One arginine stands out on this target, sitting on a helix near the end of the chain, directly after another arginine. It belongs to the DUF4189 domain-containing protein from Oxalicibacterium faecigallinarum, and our binder was a nanobody of 118 residues.

Here is the target: MTPAHRIALSLAFITPPAFAGNYATCILDKAPGTPYNAAANAVHQYCIAQYPDGYSAVVHGSGGSWLSASYKSGAECIQKKTVDTPSQRAVIMIGVACRRLYDGQSQ

And here is the starting nanobody: QVQLVESGGGLVQPGGSLRLSCVDSRSIDEDYIMNWYRQAPGKERELVAALVGDDFTYYADSVKGRFTISRDNAKNTVYLQMRDLKPEDTAVYYCNLQNLYSVDDDPWGQGTQVTVSS

Modelled complex:
């Protein structure tokens, strides 16, 4: 009978909880770098098809509650996600998504 | 039917200033994008500035540093303060309110003419 060995459990998959995604996170994933306004509308159409409830399903400030929150504020999110984004509409879409995810309600 | 009323345009010399106003009978809150567009003769309408909530602003590169968008919620009024005006700023200026949760746009109003000429 061999002595019992303690198995070192290396769970390589203790990742942050899978973020299920929502319309705002879809915008922040797809809108950066968008070259012109028609392409920004295509990003919107893609994201609303995936997340039909749009912003009504996005809790204000919810991005800041994750263990690996990417940004400390909407302002930081905007600064980082709007880099090299020629489409004016895409920049606004990013701004709204950043503010919704990383800022609380101002009321 | 919503109607936005733009005012404050006029004729001004290069380097001058104007403040445009946009009055909406609706109560404006943080869930709206408040936009200023302009359209010069023979050109498409272009976004000039936007305000989302109390803290996010956007400006076209051509006006950045010269134009400031703001609002007065007590008066349901959005302003576009224009400084250091240039001949290429000549256009009809329109305001527009867009709900964050909808893709529908309000109908355009008549706008206000800004003419920059020596």

Numbering runs sequentially along each chain, and mutations always refer to the binder. Every structure and effect came from computer prediction, and none was measured. At the outset, the nanobody could not be placed reliably on the target.

## Variant 1: D54G and Y101L

We begin with D54G in CDR2 and Y101L in CDR3, a pair predicted to bind more loosely than the start. One removed a charge and the other an aromatic ring, but neither design had a dependable pose to explain the result.

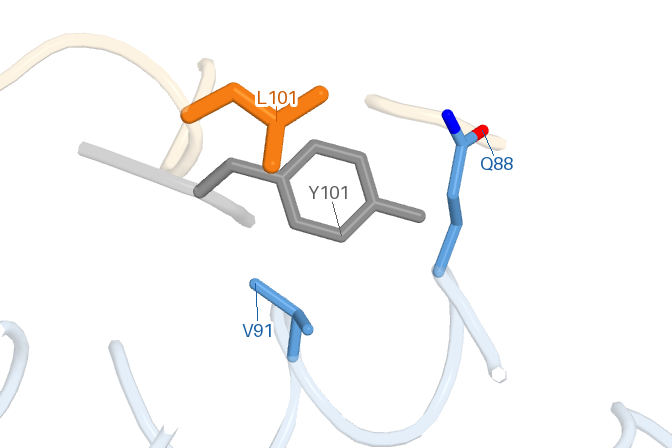
Y101L near target Q88 and V91, with the old binder laid onto the new pose, the old side chain in gray, the new in orange and target residues in blue. Throughout, dashed lines are the polar contacts of just the one model drawn; some don't hold up in repeat predictions, and the text doesn't count them.

## Variant 2: E30T and D54E

When we introduced E30T in CDR1 together with D54E, we saw looser predicted binding. One acid disappeared and another grew longer, and the binder's position remained uncertain.

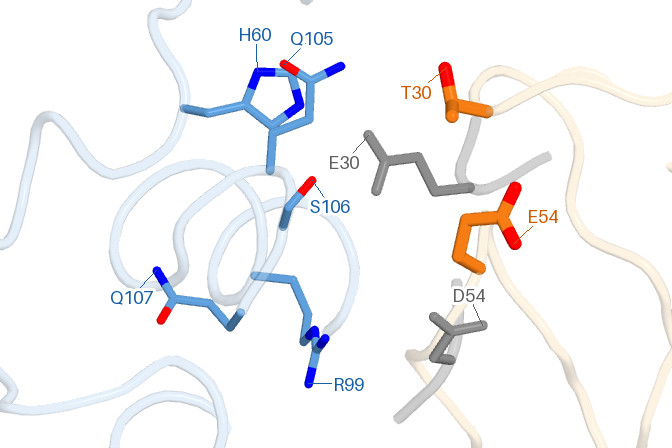
E30T and D54E with target H60, R99, S106 and Q107.

## Variant 3: D55T and Y101R

Binding after D55T in CDR2 and Y101R was computed to be worse than at the start. Both made the binder more positive, but without a settled pose we could not trace the loss to a contact.

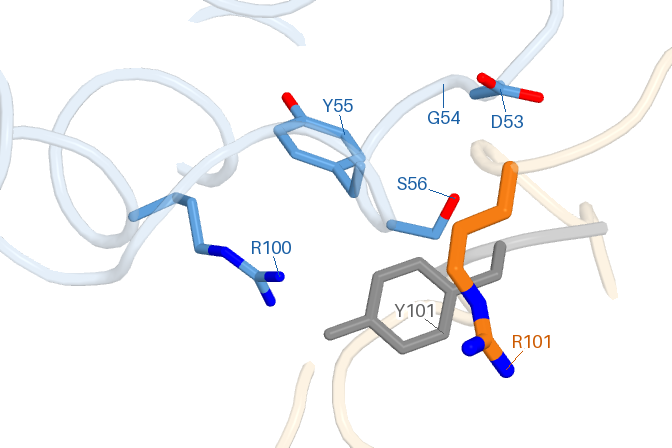
Y101R with target D53, Y55 and R100.

## Variant 4: V103I

Next came V103I in CDR3, predicted to be about indistinguishable from the start. It added one carbon to a hydrophobic side chain, and the binder still had no clear place to sit.

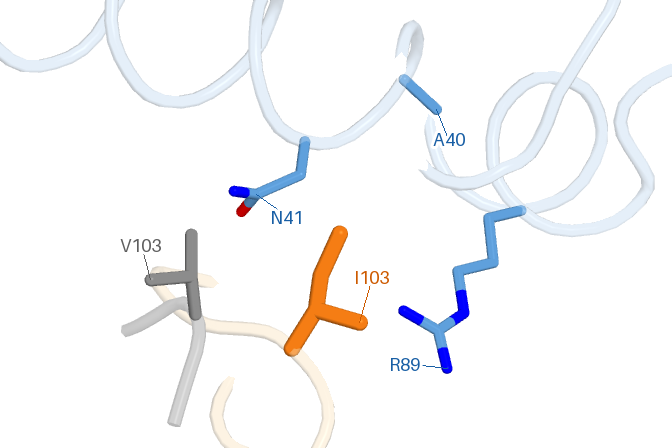
V103I near target A40, N41 and R89, with the old binder laid onto the new pose.

## Variant 5: L100I

With L100I in CDR3, what we saw was weaker predicted binding. Isoleucine matches leucine in size but branches closer to the backbone. Shape may have mattered, though we had no trustworthy contacts to check.

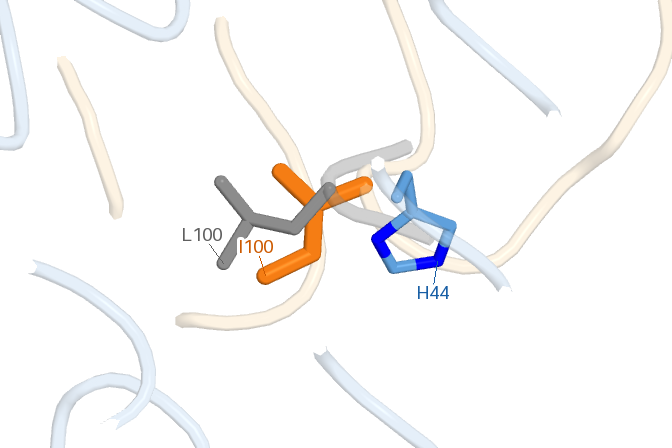
L100I near target H44, with the old binder laid onto the new pose.

## Variant 6: A50Q and Y58N

After A50Q and Y58N, both in CDR2, modelled binding was worse. Polar amides replaced a methyl group and an aromatic ring, and the docking stayed unresolved.

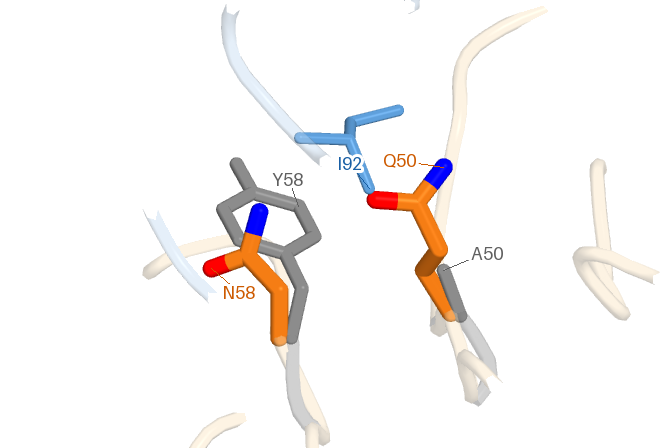
Y58N and A50Q near target I92, with the old binder laid onto the new pose.

## Variant 7: V52Y and F56R

Consider V52Y with F56R, also in CDR2: probably looser than the start, by the prediction. These added bulk at one hydrophobic position and charge at another. No convincing complex emerged, so the starting sequence remained the best design so far.

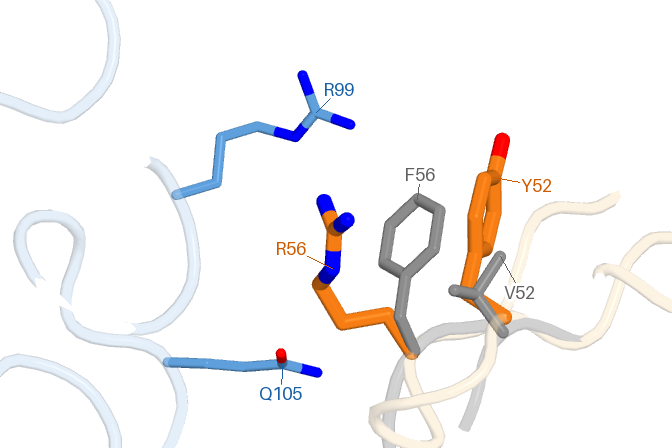
F56R and V52Y near target R99 and Q105, with the old binder laid onto the new pose.

## Variant 8: N99H and V103T

When we introduced N99H and V103T in CDR3, predicted binding became far tighter, and a credible pose appeared. The new H99 only grazed target R89, while T103 rested against target N41.

Threonine has roughly valine's shape but carries a hydroxyl, which may suit a polar neighbor like asparagine. We could not divide the credit between the mutations, and both were carried forward.

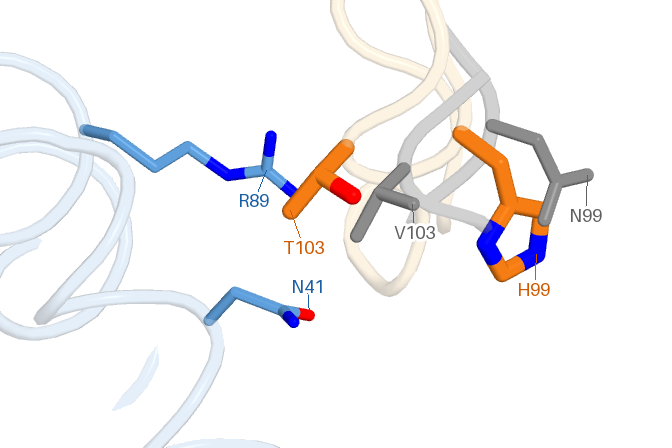
V103T and N99H with target N41 and R89, the old binder laid onto the new pose.

## Variant 9: F56Y

Binding after F56Y was predicted to be far worse than for the best design so far. The binder's F56 had nestled against target I78, I92, G95 and R99, and with tyrosine the pose became unreliable. That patch is largely nonpolar, so the added hydroxyl may have lacked room or a hydrogen-bond partner.

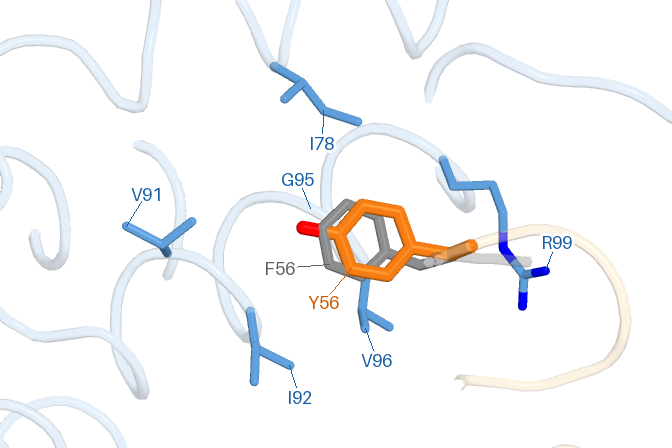
F56Y with target I78, I92, G95 and R99.

## Variant 10: E30T and S102Y

Now take E30T with S102Y in CDR3, expected to bind far more loosely. The binder's E30 had lain against target R100, with a backbone hydrogen bond, and S102 had a backbone hydrogen bond with target R89. The variant lost its defined pose. Removing an acid beside arginine, or crowding a serine's space with a ring, could each have contributed.

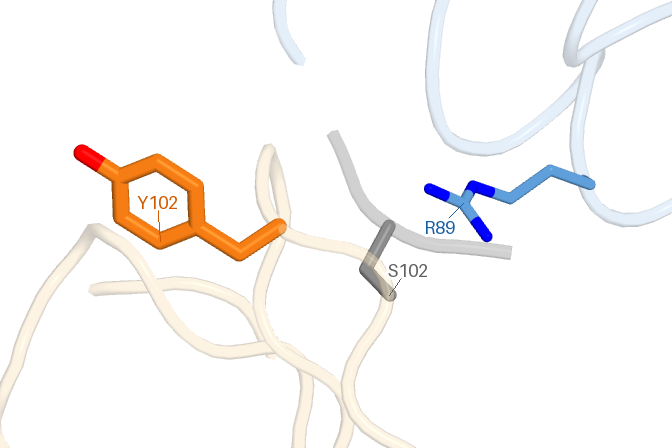
S102Y beside target R89, with the variant laid onto the earlier design's pose.

## Variant 11: D31W and Y101L

On introducing D31W in CDR1 and Y101L, we saw far weaker predicted binding. The binder's D31 had formed a salt bridge with target R100. Its Y101 had pressed against target Y23, H44 and Y55, and hydrogen-bonded to the backbone of that Y55.

Tryptophan cannot supply the charge, and leucine has neither ring nor hydroxyl. Either loss might explain why the binder could no longer be placed.

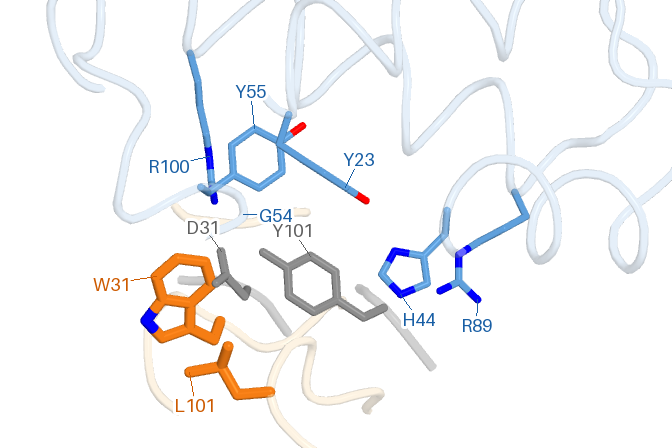
Y101L and D31W with target Y23, H44, Y55 and R100, the variant laid onto the earlier design's pose.

## Variant 12: D54H and Y58F

Computed binding after D54H and Y58F was far worse, and the pose fell into doubt. The binder's D54 had made no lasting contact, whereas Y58 had covered target Q88, V91 and I92 and hydrogen-bonded to Q88. Losing that tyrosine's hydroxyl was a plausible cause, although histidine may have had its own cost.

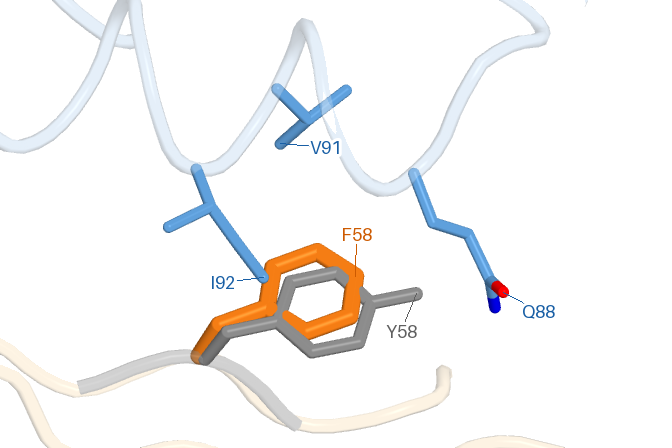
Y58F with target Q88, V91 and I92, the variant laid onto the earlier design's pose.

## Variant 13: I28V and D55E

Then came I28V in CDR1 with D55E, predicted to bind more tightly than the best design so far. Position 28 made no steady contact before or after. The binder's D55 had only brushed target R99, but E55 made a backbone hydrogen bond with it, and also lay against target R100 and formed a salt bridge there.

Glutamate's extra carbon plausibly brought the charge within reach, though D55E was not tested alone. Both mutations stayed.

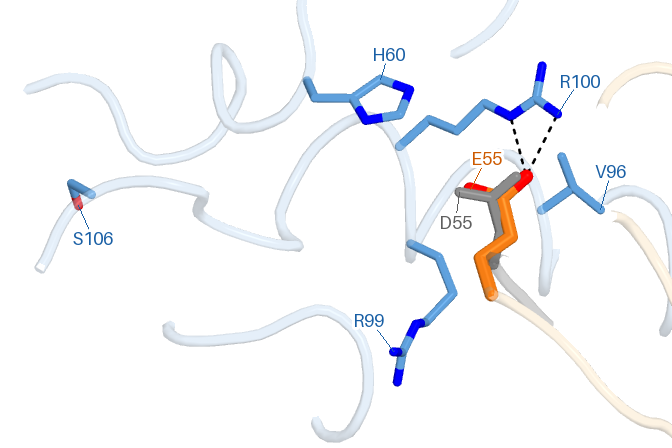
D55E with target V96, R99 and R100.

## Variant 14: D106G

When we introduced D106G in CDR3, predicted binding tightened, and this mutation was kept too. Neither residue touched the target consistently, so contacts did not explain the gain. Glycine may have let the loop bend more comfortably.

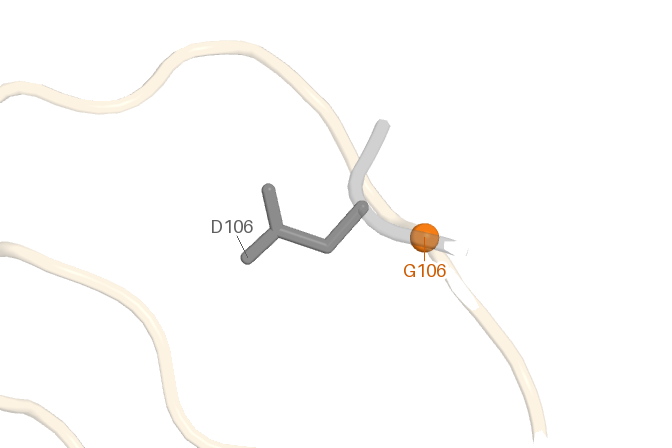
D106G, with no target residue close enough to be drawn.

## Variant 15: D31P and T103I

Binding after D31P and T103I was modelled as far worse. Isoleucine still met target N41, as threonine had, but proline gave up the salt bridge to target R100. The binder's E30 also lost its hydrogen bond and packing there, and E55 its packing. This suggested damage around the arginine, without clearing T103I.

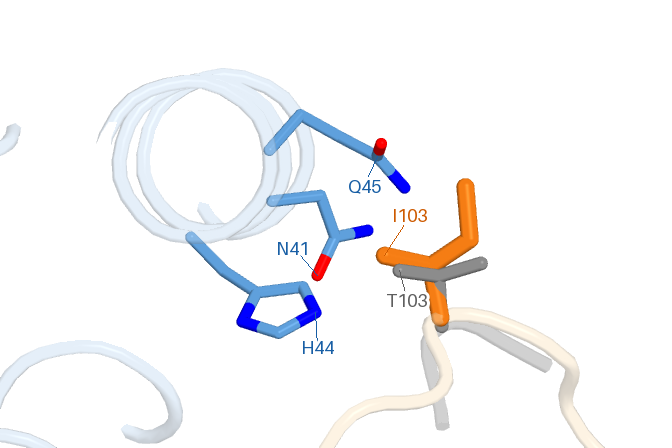
T103I with target N41, H44 and Q45.

## Variant 16: T103M

Here is T103M on its own: probably looser than the best design so far, according to the prediction. Methionine kept the contact with target N41 and reached H44 and R89 as well, so touching more residues did not help. A long, nonpolar side chain may have suited these polar neighbors less than threonine did.

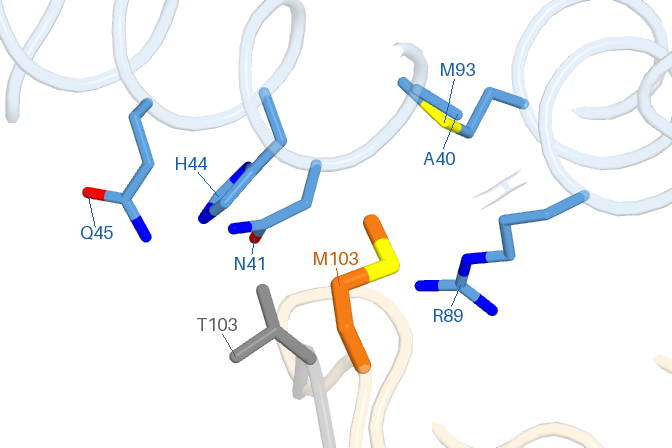
T103M with target N41, H44 and R89.

## Variant 17: E55V

With E55V, we saw far looser predicted binding. The backbone hydrogen bond with target R99 survived, but the packing on both arginines and the salt bridge to target R100 vanished. The binder's E30 and D31 lost their hold on that R100 too. We can infer that the long acid helped support the whole cluster.

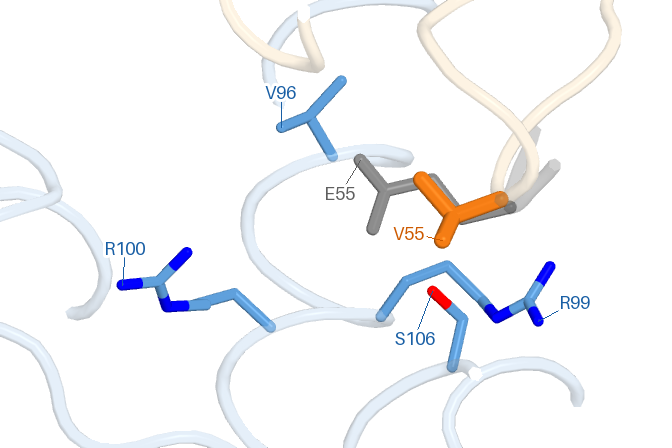
E55V with target V96, R99 and R100.

## Variant 18: F56W and T103V

Predicted binding after F56W and T103V was far worse. Valine stayed against target N41, while tryptophan kept target I78 and G95 but lost I92. The binder's E55 gained a salt bridge to target R99, yet E30 and D31 came away from target R100. The larger ring may have shifted the binder, though the missing threonine hydroxyl could also have mattered.

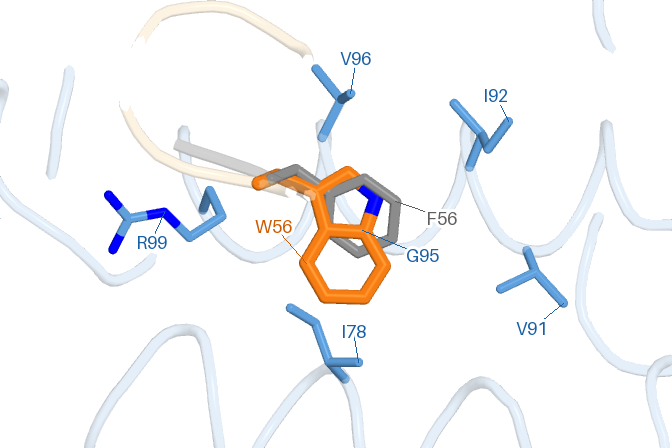
F56W with target I78, I92, G95 and R99.

## Variant 19: L100D and S102L

Take L100D with S102L, expected to bind far more loosely. The binder's L100 had sat against target Y55 and V96, and S102 had its backbone hydrogen bond with target R89. No reliable pose remained. A charge on that hydrophobic surface was likely costly, and extra bulk at 102 may have added to the problem.

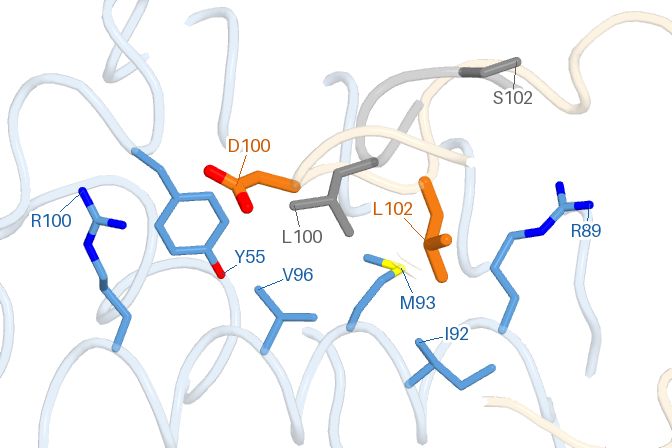
L100D and S102L with target Y55, R89, V96 and R100.

## The overall best design

The best design was variant 14, carrying I28V, D55E, N99H, V103T and D106G. It was predicted to bind far better than the start, with moderate confidence in its interface.

Here is its sequence: QVQLVESGGGLVQPGGSLRLSCVDSRSVDEDYIMNWYRQAPGKERELVAALVGDEFTYYADSVKGRFTISRDNAKNTVYLQMRDLKPEDTAVYYCNLQHLYSTDDGPWGQGTQVTVSS

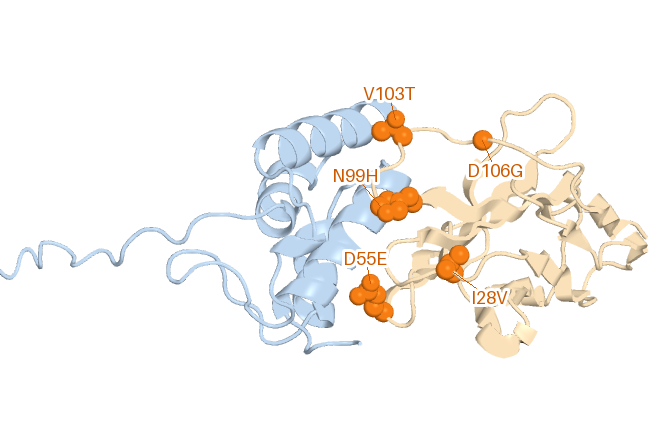
The final complex, with the target pale blue, the binder pale orange and side chains that differ from the start as orange spheres.

So what does this target want? Our opening arginine is target R100, and the predictions favor acids around it: binder D31 and E55 for salt bridges, with E30 alongside, also hydrogen-bonding to target Q107.

On the neighboring hydrophobic surface, they favor phenylalanine at binder 56 against target I78, I92 and G95, and leucine at binder 100 against target Y55 and V96. Binder V52 adds contact with target V96, and framework L47 with target Q88. Tyrosines at binder 58 and 101 combine packing with hydrogen bonds, the first at target Q88 and the second around target H44 and Y55. Small polar residues appear to suit binder 102 and 103, beside target R89 and N41.

The predictions argue most directly against a hydroxyl on the ring at binder 56, valine at 55 and methionine at 103. From paired mutations, they also caution against removing the CDR1 acids, replacing either tyrosine, or putting charge at 100 or bulk at 102.